# Reading a nanobody interface through its side chains

The target is an antibiotic biosynthesis monooxygenase from a Chloroflexota bacterium.

Target sequence: MVCLIFRAKAKPGKEDEAVKAMTKMAETVQAQEPGALAYVLHRLQEDPSTIVLYEQYADDAAFQGHTGTSHMGEMRSAFADLFDTTQVKVERLEHVAGFTRGEPS

Starting nanobody, numbered sequentially along the chain: DVQLVESGGGLVQPGGSLRLSCAASGDIDIDWRLGWYRQAPGKQRELVATITYYGSTNYADSVKGRFTISRDNAKNTVYLQMNSLRPEDTAVYYCNAEYIGPYRPLKDYWGQGTLVTVSS

Backbone model:
């Protein structure tokens, strides 16, 4: 299982456009990547220009597949126009425990 | 930037073994794929093996079963264990680090190479 937190700050005046682009990305990941188990987009309440994304992939193959998608290529092309690339942080997580609700009982 | 330094090349007899090492400077993490390529005289550089941060590997058909790539994430080092060497494996071997993450363009970094000669 591959788990990570992705954090980035939108450029001034680009905050809404950045969230819209990331929302479209999340919808595309949900629709096209069954190995992406979570792709959950947040804004910081204290600084709404900052997004925080929790990502979870079933395994390394699913993560590698994610990095090679056409929608990832589109995100790479747009990213620097929307976000301050000097304020990106990626934190690798060891999965210890937890759940998401929404699976059939 | 990433700097890559290969070591472990040399002269070896057919059927012999060598272990190549490549030390990477800089922050090599989940967003980085490491690998080995080789270039024989008069030929194009070709893939030998790649390894992801989590240890998924890919091998060229010509080396599968004979070569093993491994990665020590704590030391930022990638290794190539080469067994059952053949004269056809003679080449300059290059270490590669590829950025595959979401927030910058795809980019490769290369070492200067280490010569492996397989000869009687």
């Amino acid at each position: 299982m591959v788990c990570l937190i992705f954090r980035a700050k939108a450029k001034p005046g680009k905050e809404d456009e950045a969230v819209k682009a990331m929302t479209k990305m999340a919808e595309t990941v949900q629709a096209q990547e069954p190995g992406a188990l979570a792709y959950v987009l947040h804004r910081l309440q204290e600084d709404p220009s900052t997004i925080v994304l929790y990502e979870q992939y079933a395994d390394d193959a699913a993560f590698q597949g994610h990095t090679g998608t056409s929608h990832m290529g589109e995100m790479r092309s747009a990213f620097a126009d929307l976000f301050d690339t000097t304020q990106v942080k990626v934190e690798r997580l060891e999965h210890v425990a937890g759940f998401t609700r929404g699976e059939p009982s | 930037d990433v700097q890559l330094v290969e070591s472990g090349g040399g002269l070896v007899q057919p059927g012999g073994s060598l272990r190549l090492s490549c030390a990477a400077s800089g922050d090599i993490d989940i967003d980085w794929r490491l690998g080995w390529y080789r270039q024989a005289p008069g030929k194009q550089r070709e893939l030998v093996a790649t390894i992801t941060y989590y240890g998924s590997t890919n091998y060229a058909d010509s080396v599968k079963g004979r070569f093993t790539i491994s990665r020590d994430n704590a030391k930022n080092t990638v290794y190539l264990q080469m067994n059952s060497l053949r004269p056809e494996d003679t080449a300059v071997y290059y270490c590669n680090a590829e950025y595959i993450g979401p927030y910058r363009p795809l980019k490769d970094y290369w070492g200067q190479g280490t010569l492996v000669t397989v000869s009687s």

Every structure and change in binding described here comes from computation, not measurement.

## Variant 1

Q: The binder's I30, in CDR1, rests against target F63 and R92, while the backbone of G101, in CDR3, hydrogen-bonds to target R76. What does I30->V/G101->I do to target engagement?

A: It is predicted to weaken engagement, so the starting design remains the parent sequence. No reliable binding geometry emerges. Valine may leave a gap, or isoleucine may strain a loop that needs glycine's flexibility.

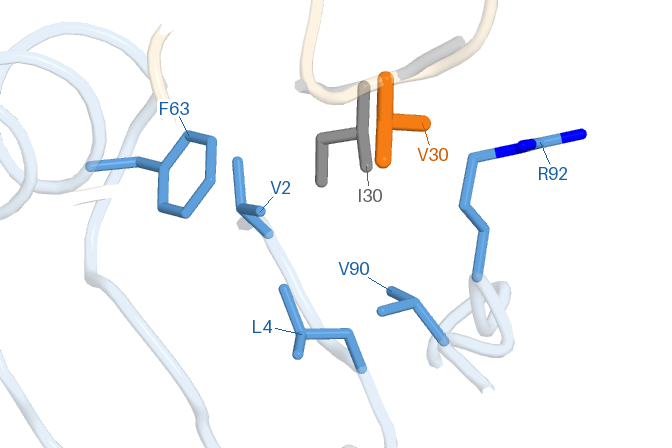
I30->V laid onto the parent's pose near target L4, F63 and R92, with the old side chain gray, the new one orange and target residues blue. Only one of the repeated predictions is pictured each time, with dashes for its possible hydrogen bonds; the description keeps to bonds found in a majority of the models.

## Variant 2

Q: In CDR3, P102 lies against target F6 and M72, and R104 only grazes target R76. Is P102->G/R104->I an upgrade?

A: No, a predicted downgrade, with no dependable pose. Losing proline's rigid, nonpolar ring could loosen the loop, though R104->I may also contribute.

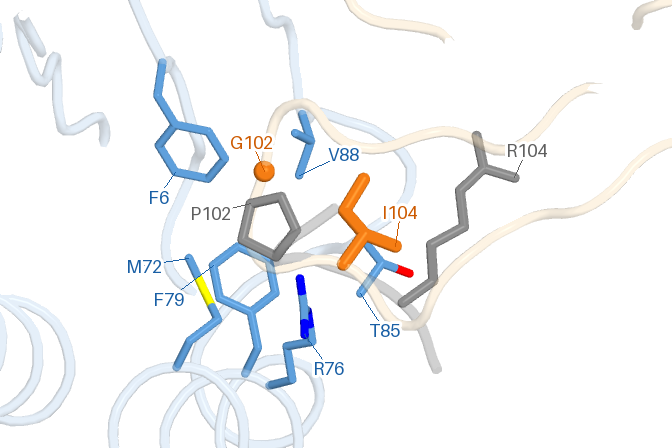
P102->G/R104->I with target F6, M72, R76 and F79.

## Variant 3

Q: T52 in CDR2 hydrogen-bonds to target D60 and touches target Q64, while L106 in CDR3 leans on target R76. Could T52->K/L106->N boost predicted binding?

A: No, it is predicted to reduce binding, and the docking becomes uncertain. Lysine complements aspartate's charge but may be too long for this spot, and asparagine offers less nonpolar surface than leucine.

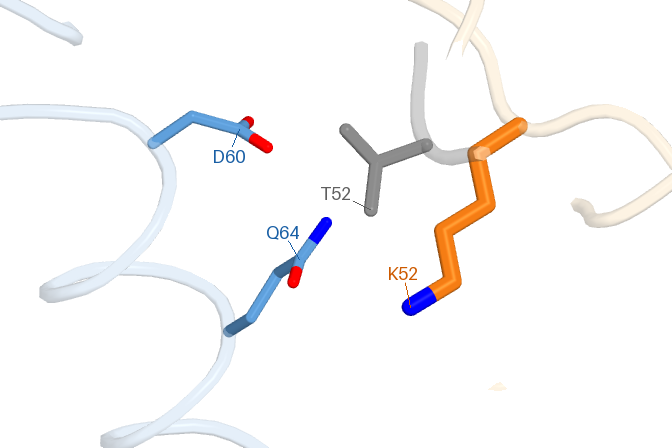
T52->K beside target D60 and Q64.

## Variant 4

Q: The binder's G101 bonds to target R76 through its backbone, and P102 meets target F6 and M72. How does G101->L/P102->A affect engagement?

A: Engagement is expected to be weaker, and the binder cannot be placed with confidence. Glycine and proline have unusual backbone preferences, so replacing both may reshape CDR3.

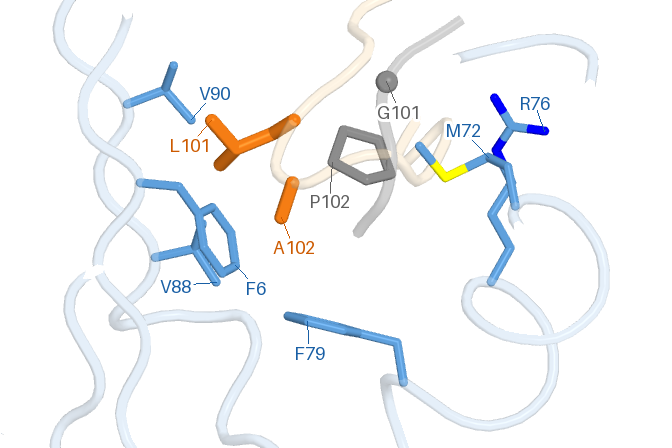
G101->L/P102->A near target F6, M72 and R76.

## Variant 5

Q: In CDR2, Y53 lies against target R92 and hydrogen-bonds to it, while Y54 contacts target V2 and D60. Is Y53->F/Y54->H an upgrade?

A: No, it is modelled as a downgrade, without a trustworthy pose. Phenylalanine lacks tyrosine's hydrogen-bonding hydroxyl, and histidine is smaller and more polar. Either could matter.

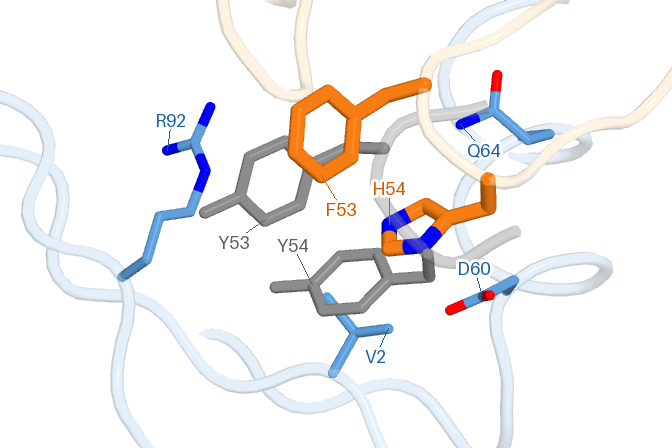
Y53->F/Y54->H near target V2, D60 and R92.

## Variant 6

Q: The binder's R104 makes only glancing contact with target R76. Could R104->Q strengthen modelled binding?

A: No, binding is expected to drop, and no clear pose is found. The replacement removes a positive charge, but so marginal a contact does not explain the loss.

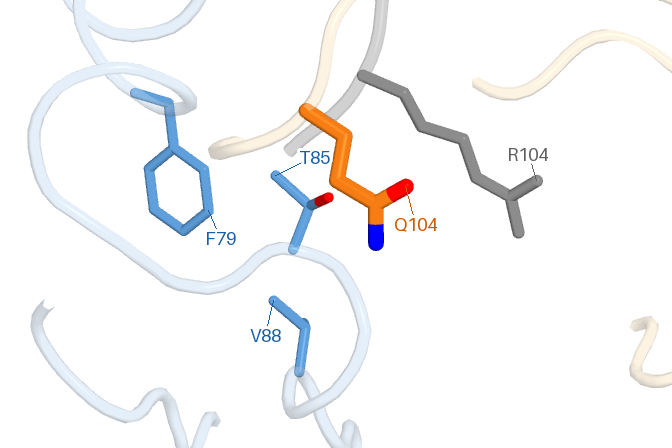
R104->Q with target F79, T85 and V88.

## Variant 7

Q: S56 in CDR2 hydrogen-bonds to D60 on a target helix. What consequence does S56->N have for engagement?

A: Weaker predicted engagement, with the binder's position left uncertain. Asparagine can also donate hydrogen bonds, so serine's short reach may be what suits this spot.

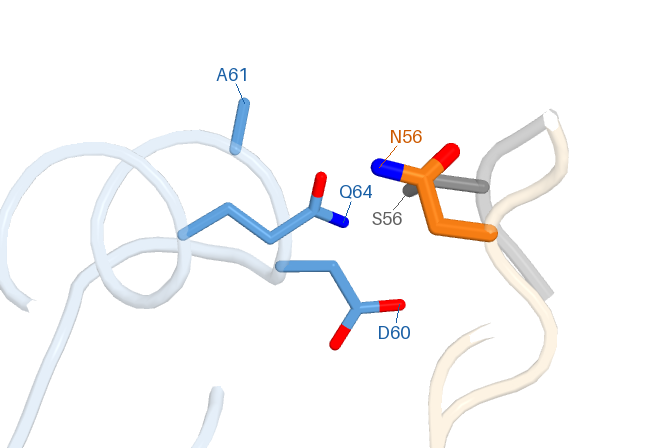
S56->N beside target D60, A61 and Q64.

## Variant 8

Q: The binder's Y53 bonds to and rests on target R92, and P102 touches target F6 and M72. Is Y53->T/P102->L an upgrade?

A: No, a predicted downgrade that yields no settled complex. Threonine may fall short of the arginine, while leucine is nonpolar but cannot constrain the backbone as proline does.

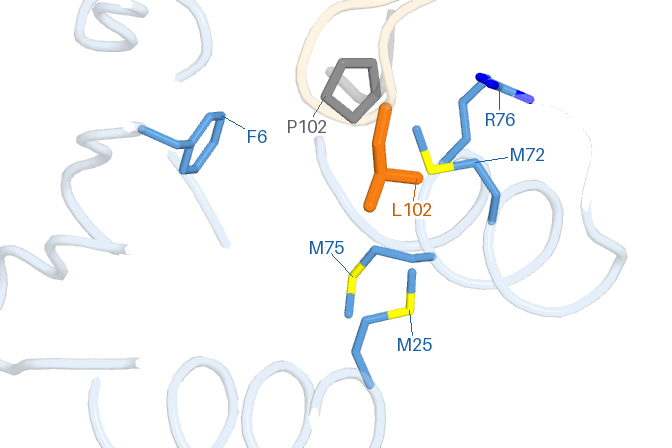
P102->L near target F6, M72 and R76.

## Variant 9

Q: R33 in CDR1 hydrogen-bonds to target Q64. I100 in CDR3 touches target T67, and its backbone bonds to target R76. Could R33->H/I100->V boost predicted binding?

A: Yes, it is predicted to boost binding, and this variant becomes the parent sequence. H33 keeps the hydrogen bond and also nestles against Q64, while V100 preserves both of isoleucine's contacts. The compact ring may fit this helix better, though neither replacement is tested alone.

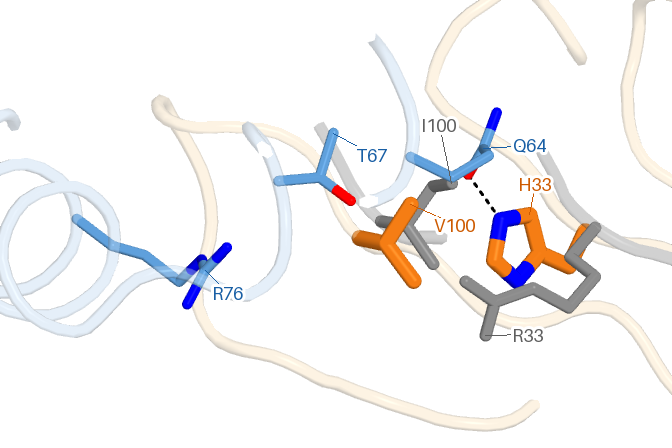
R33->H/I100->V with target Q64, T67 and R76.

## Variant 10

Q: The binder's S56 hydrogen-bonds to target D60, and the G101 backbone to target R76. What does S56->K/G101->A mean for engagement?

A: Much weaker computed engagement, with no reliable pose. Lysine may be too long at position 56 despite its complementary charge, and even a methyl group at 101 could disturb the loop.

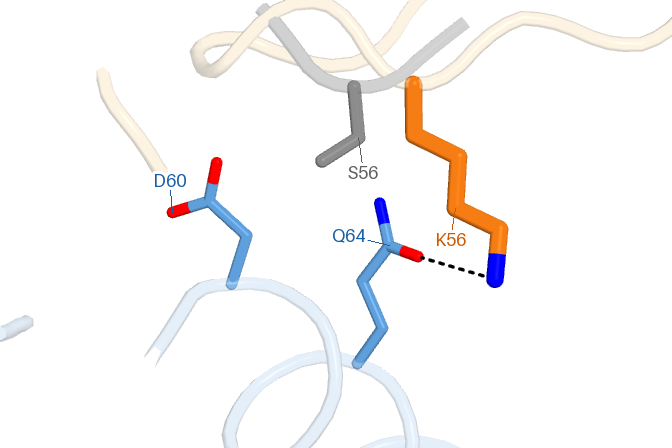
S56->K beside target D60 and Q64.

## Variant 11

Q: D31 in CDR1 just brushes target F63. Is D31->Y an upgrade?

A: Yes, a large predicted upgrade, and it is carried forward. Y31 fits against target F6, F63, T67 and V90, and the neighboring binder residue I30 gains target L4 and V90. An aromatic ring plausibly fills a largely hydrophobic space between strands and helix that a charged aspartate suits poorly. The gain comes even though binder D29 loses its salt bridge to target R92.

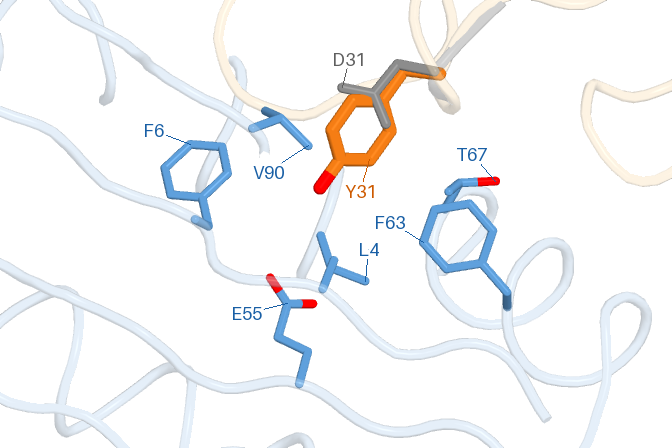
D31->Y among target L4, F6, F63, T67 and V90.

## Variant 12

Q: The binder's Y54 sits against target V2 and D60, and P105 in CDR3 skims target R76. Could Y54->H/P105->S improve computed binding?

A: No, it is expected to reduce binding, so the parent sequence stands. H54 keeps tyrosine's contacts, reaches target F63 and hydrogen-bonds to target D60 and R92. However, binder Y53 loses its bond to R92, and S105 has no lasting target contact. Burying a more polar ring or relaxing CDR3 may outweigh the added bonds.

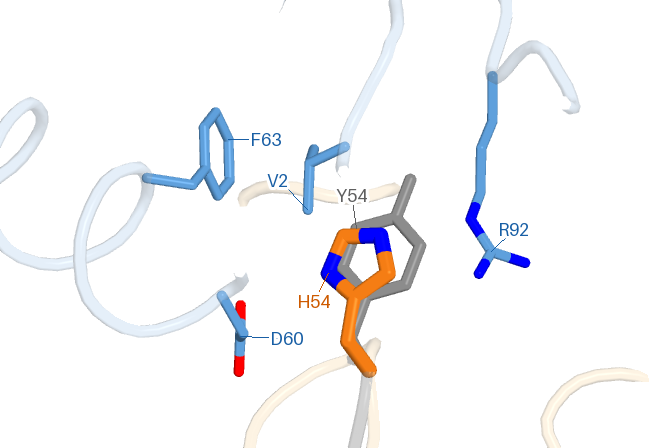
Y54->H with target V2, D60, F63 and R92.

## Variant 13

Q: The binder's I30 now contacts target L4, F63, V90 and R92, while Y103 in CDR3 lies against target F6, F79 and V88. How does I30->V/Y103->R change engagement?

A: Engagement is predicted to be far weaker, and no convincing complex forms. Arginine would bring a charge into a hydrophobic patch, and valine trims a well-surrounded side chain. Their shares of the loss cannot be separated.

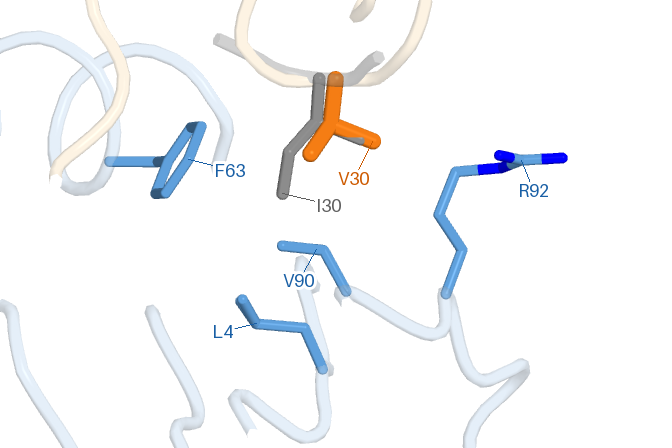
I30->V laid onto the parent's pose near target L4, F63, V90 and R92.

## Variant 14

Q: The binder's Y54 touches target V2 and D60, and R104 sits at the fringe of target R76. Is Y54->L/R104->Q an upgrade?

A: Yes, a predicted upgrade, giving a new parent sequence. L54 keeps both contacts and adds target R92, while Q104 stays peripheral. Binder I30 loses target V90, and binder Y53 loses its hydrogen bond to R92. Leucine may suit the nonpolar surfaces of V2 and the arginine's stem. Since R104->Q alone fares worse in variant 6, leucine is the likelier contributor, though the background differs.

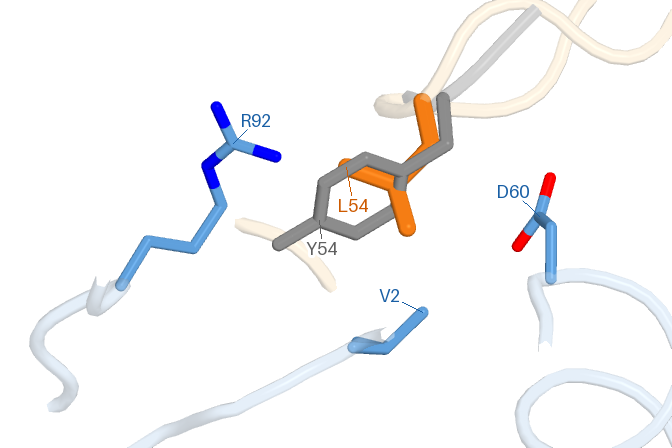
Y54->L with target V2, D60 and R92.

## Variant 15

Q: The binder's V100 touches target T67, and the backbones of V100 and G101 both bond to target R76. Could V100->I/G101->F enhance modelled binding?

A: No, it is predicted to reduce binding sharply, and the pose is left unresolved. Isoleucine makes the same contacts as valine in the starting design, so suspicion falls on phenylalanine, which may crowd or distort the loop.

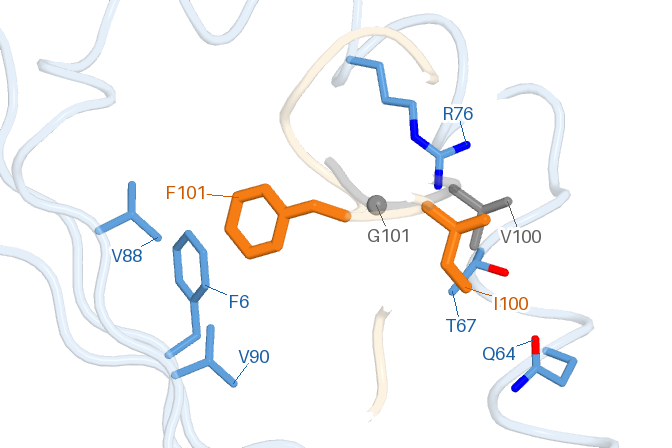
V100->I/G101->F near target F6, T67 and R76.

## Variant 16

Q: The binder's L54 fits against target V2, D60 and R92. What is the effect of L54->T on engagement?

A: Weaker modelled engagement, so leucine stays. T54 hydrogen-bonds to D60 and still touches R92, but loses V2. As with histidine here, added hydrogen bonding brings no predicted gain, suggesting that nonpolar fit matters more.

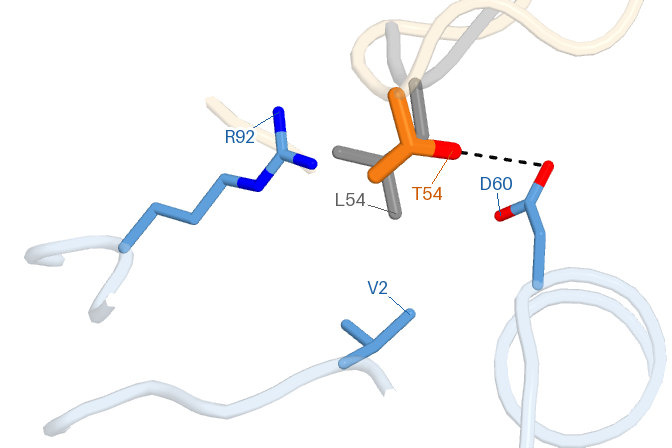
L54->T with target V2, D60 and R92.

## What the target wants

The best design is variant 14, which carries D31->Y/R33->H/Y54->L/I100->V/R104->Q. It has a confidently modelled interface and is predicted to bind far better than the start.

Final sequence: DVQLVESGGGLVQPGGSLRLSCAASGDIDIYWHLGWYRQAPGKQRELVATITYLGSTNYADSVKGRFTISRDNAKNTVYLQMNSLRPEDTAVYYCNAEYVGPYQPLKDYWGQGTLVTVSS

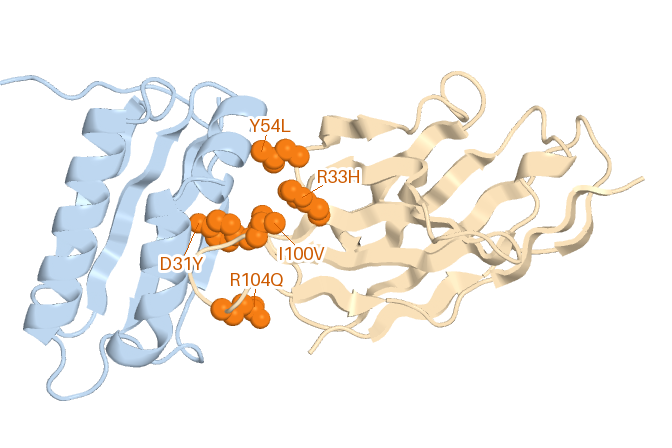
The whole final complex, with the target pale blue, the binder pale orange and side chains that differ from the start as orange spheres.

The predictions favor covering the target's hydrophobic surface. The clearest gain is an aromatic residue at binder position 31, against target F6, F63, T67 and V90. Binder I30 extends this coverage to target L4, while P102 and Y103 between them cover target F6, M72, F79 and V88. At binder position 54, leucine is favored beside target V2 and R92, with Y53 also resting on that arginine.

Along the target's helices, the predictions favor compact polar partners: binder T52 and S56 for target D60, and H33 for target Q64. Binder V100 and G101 hold target R76 through their backbones, with L106 alongside.

The predictions discourage longer side chains at binder positions 52 and 56, a charge at 103, small polar residues at 54, and any replacement of G101 or P102. Most of these warnings rest on paired replacements, and only those against S56->N and L54->T stand on a single change.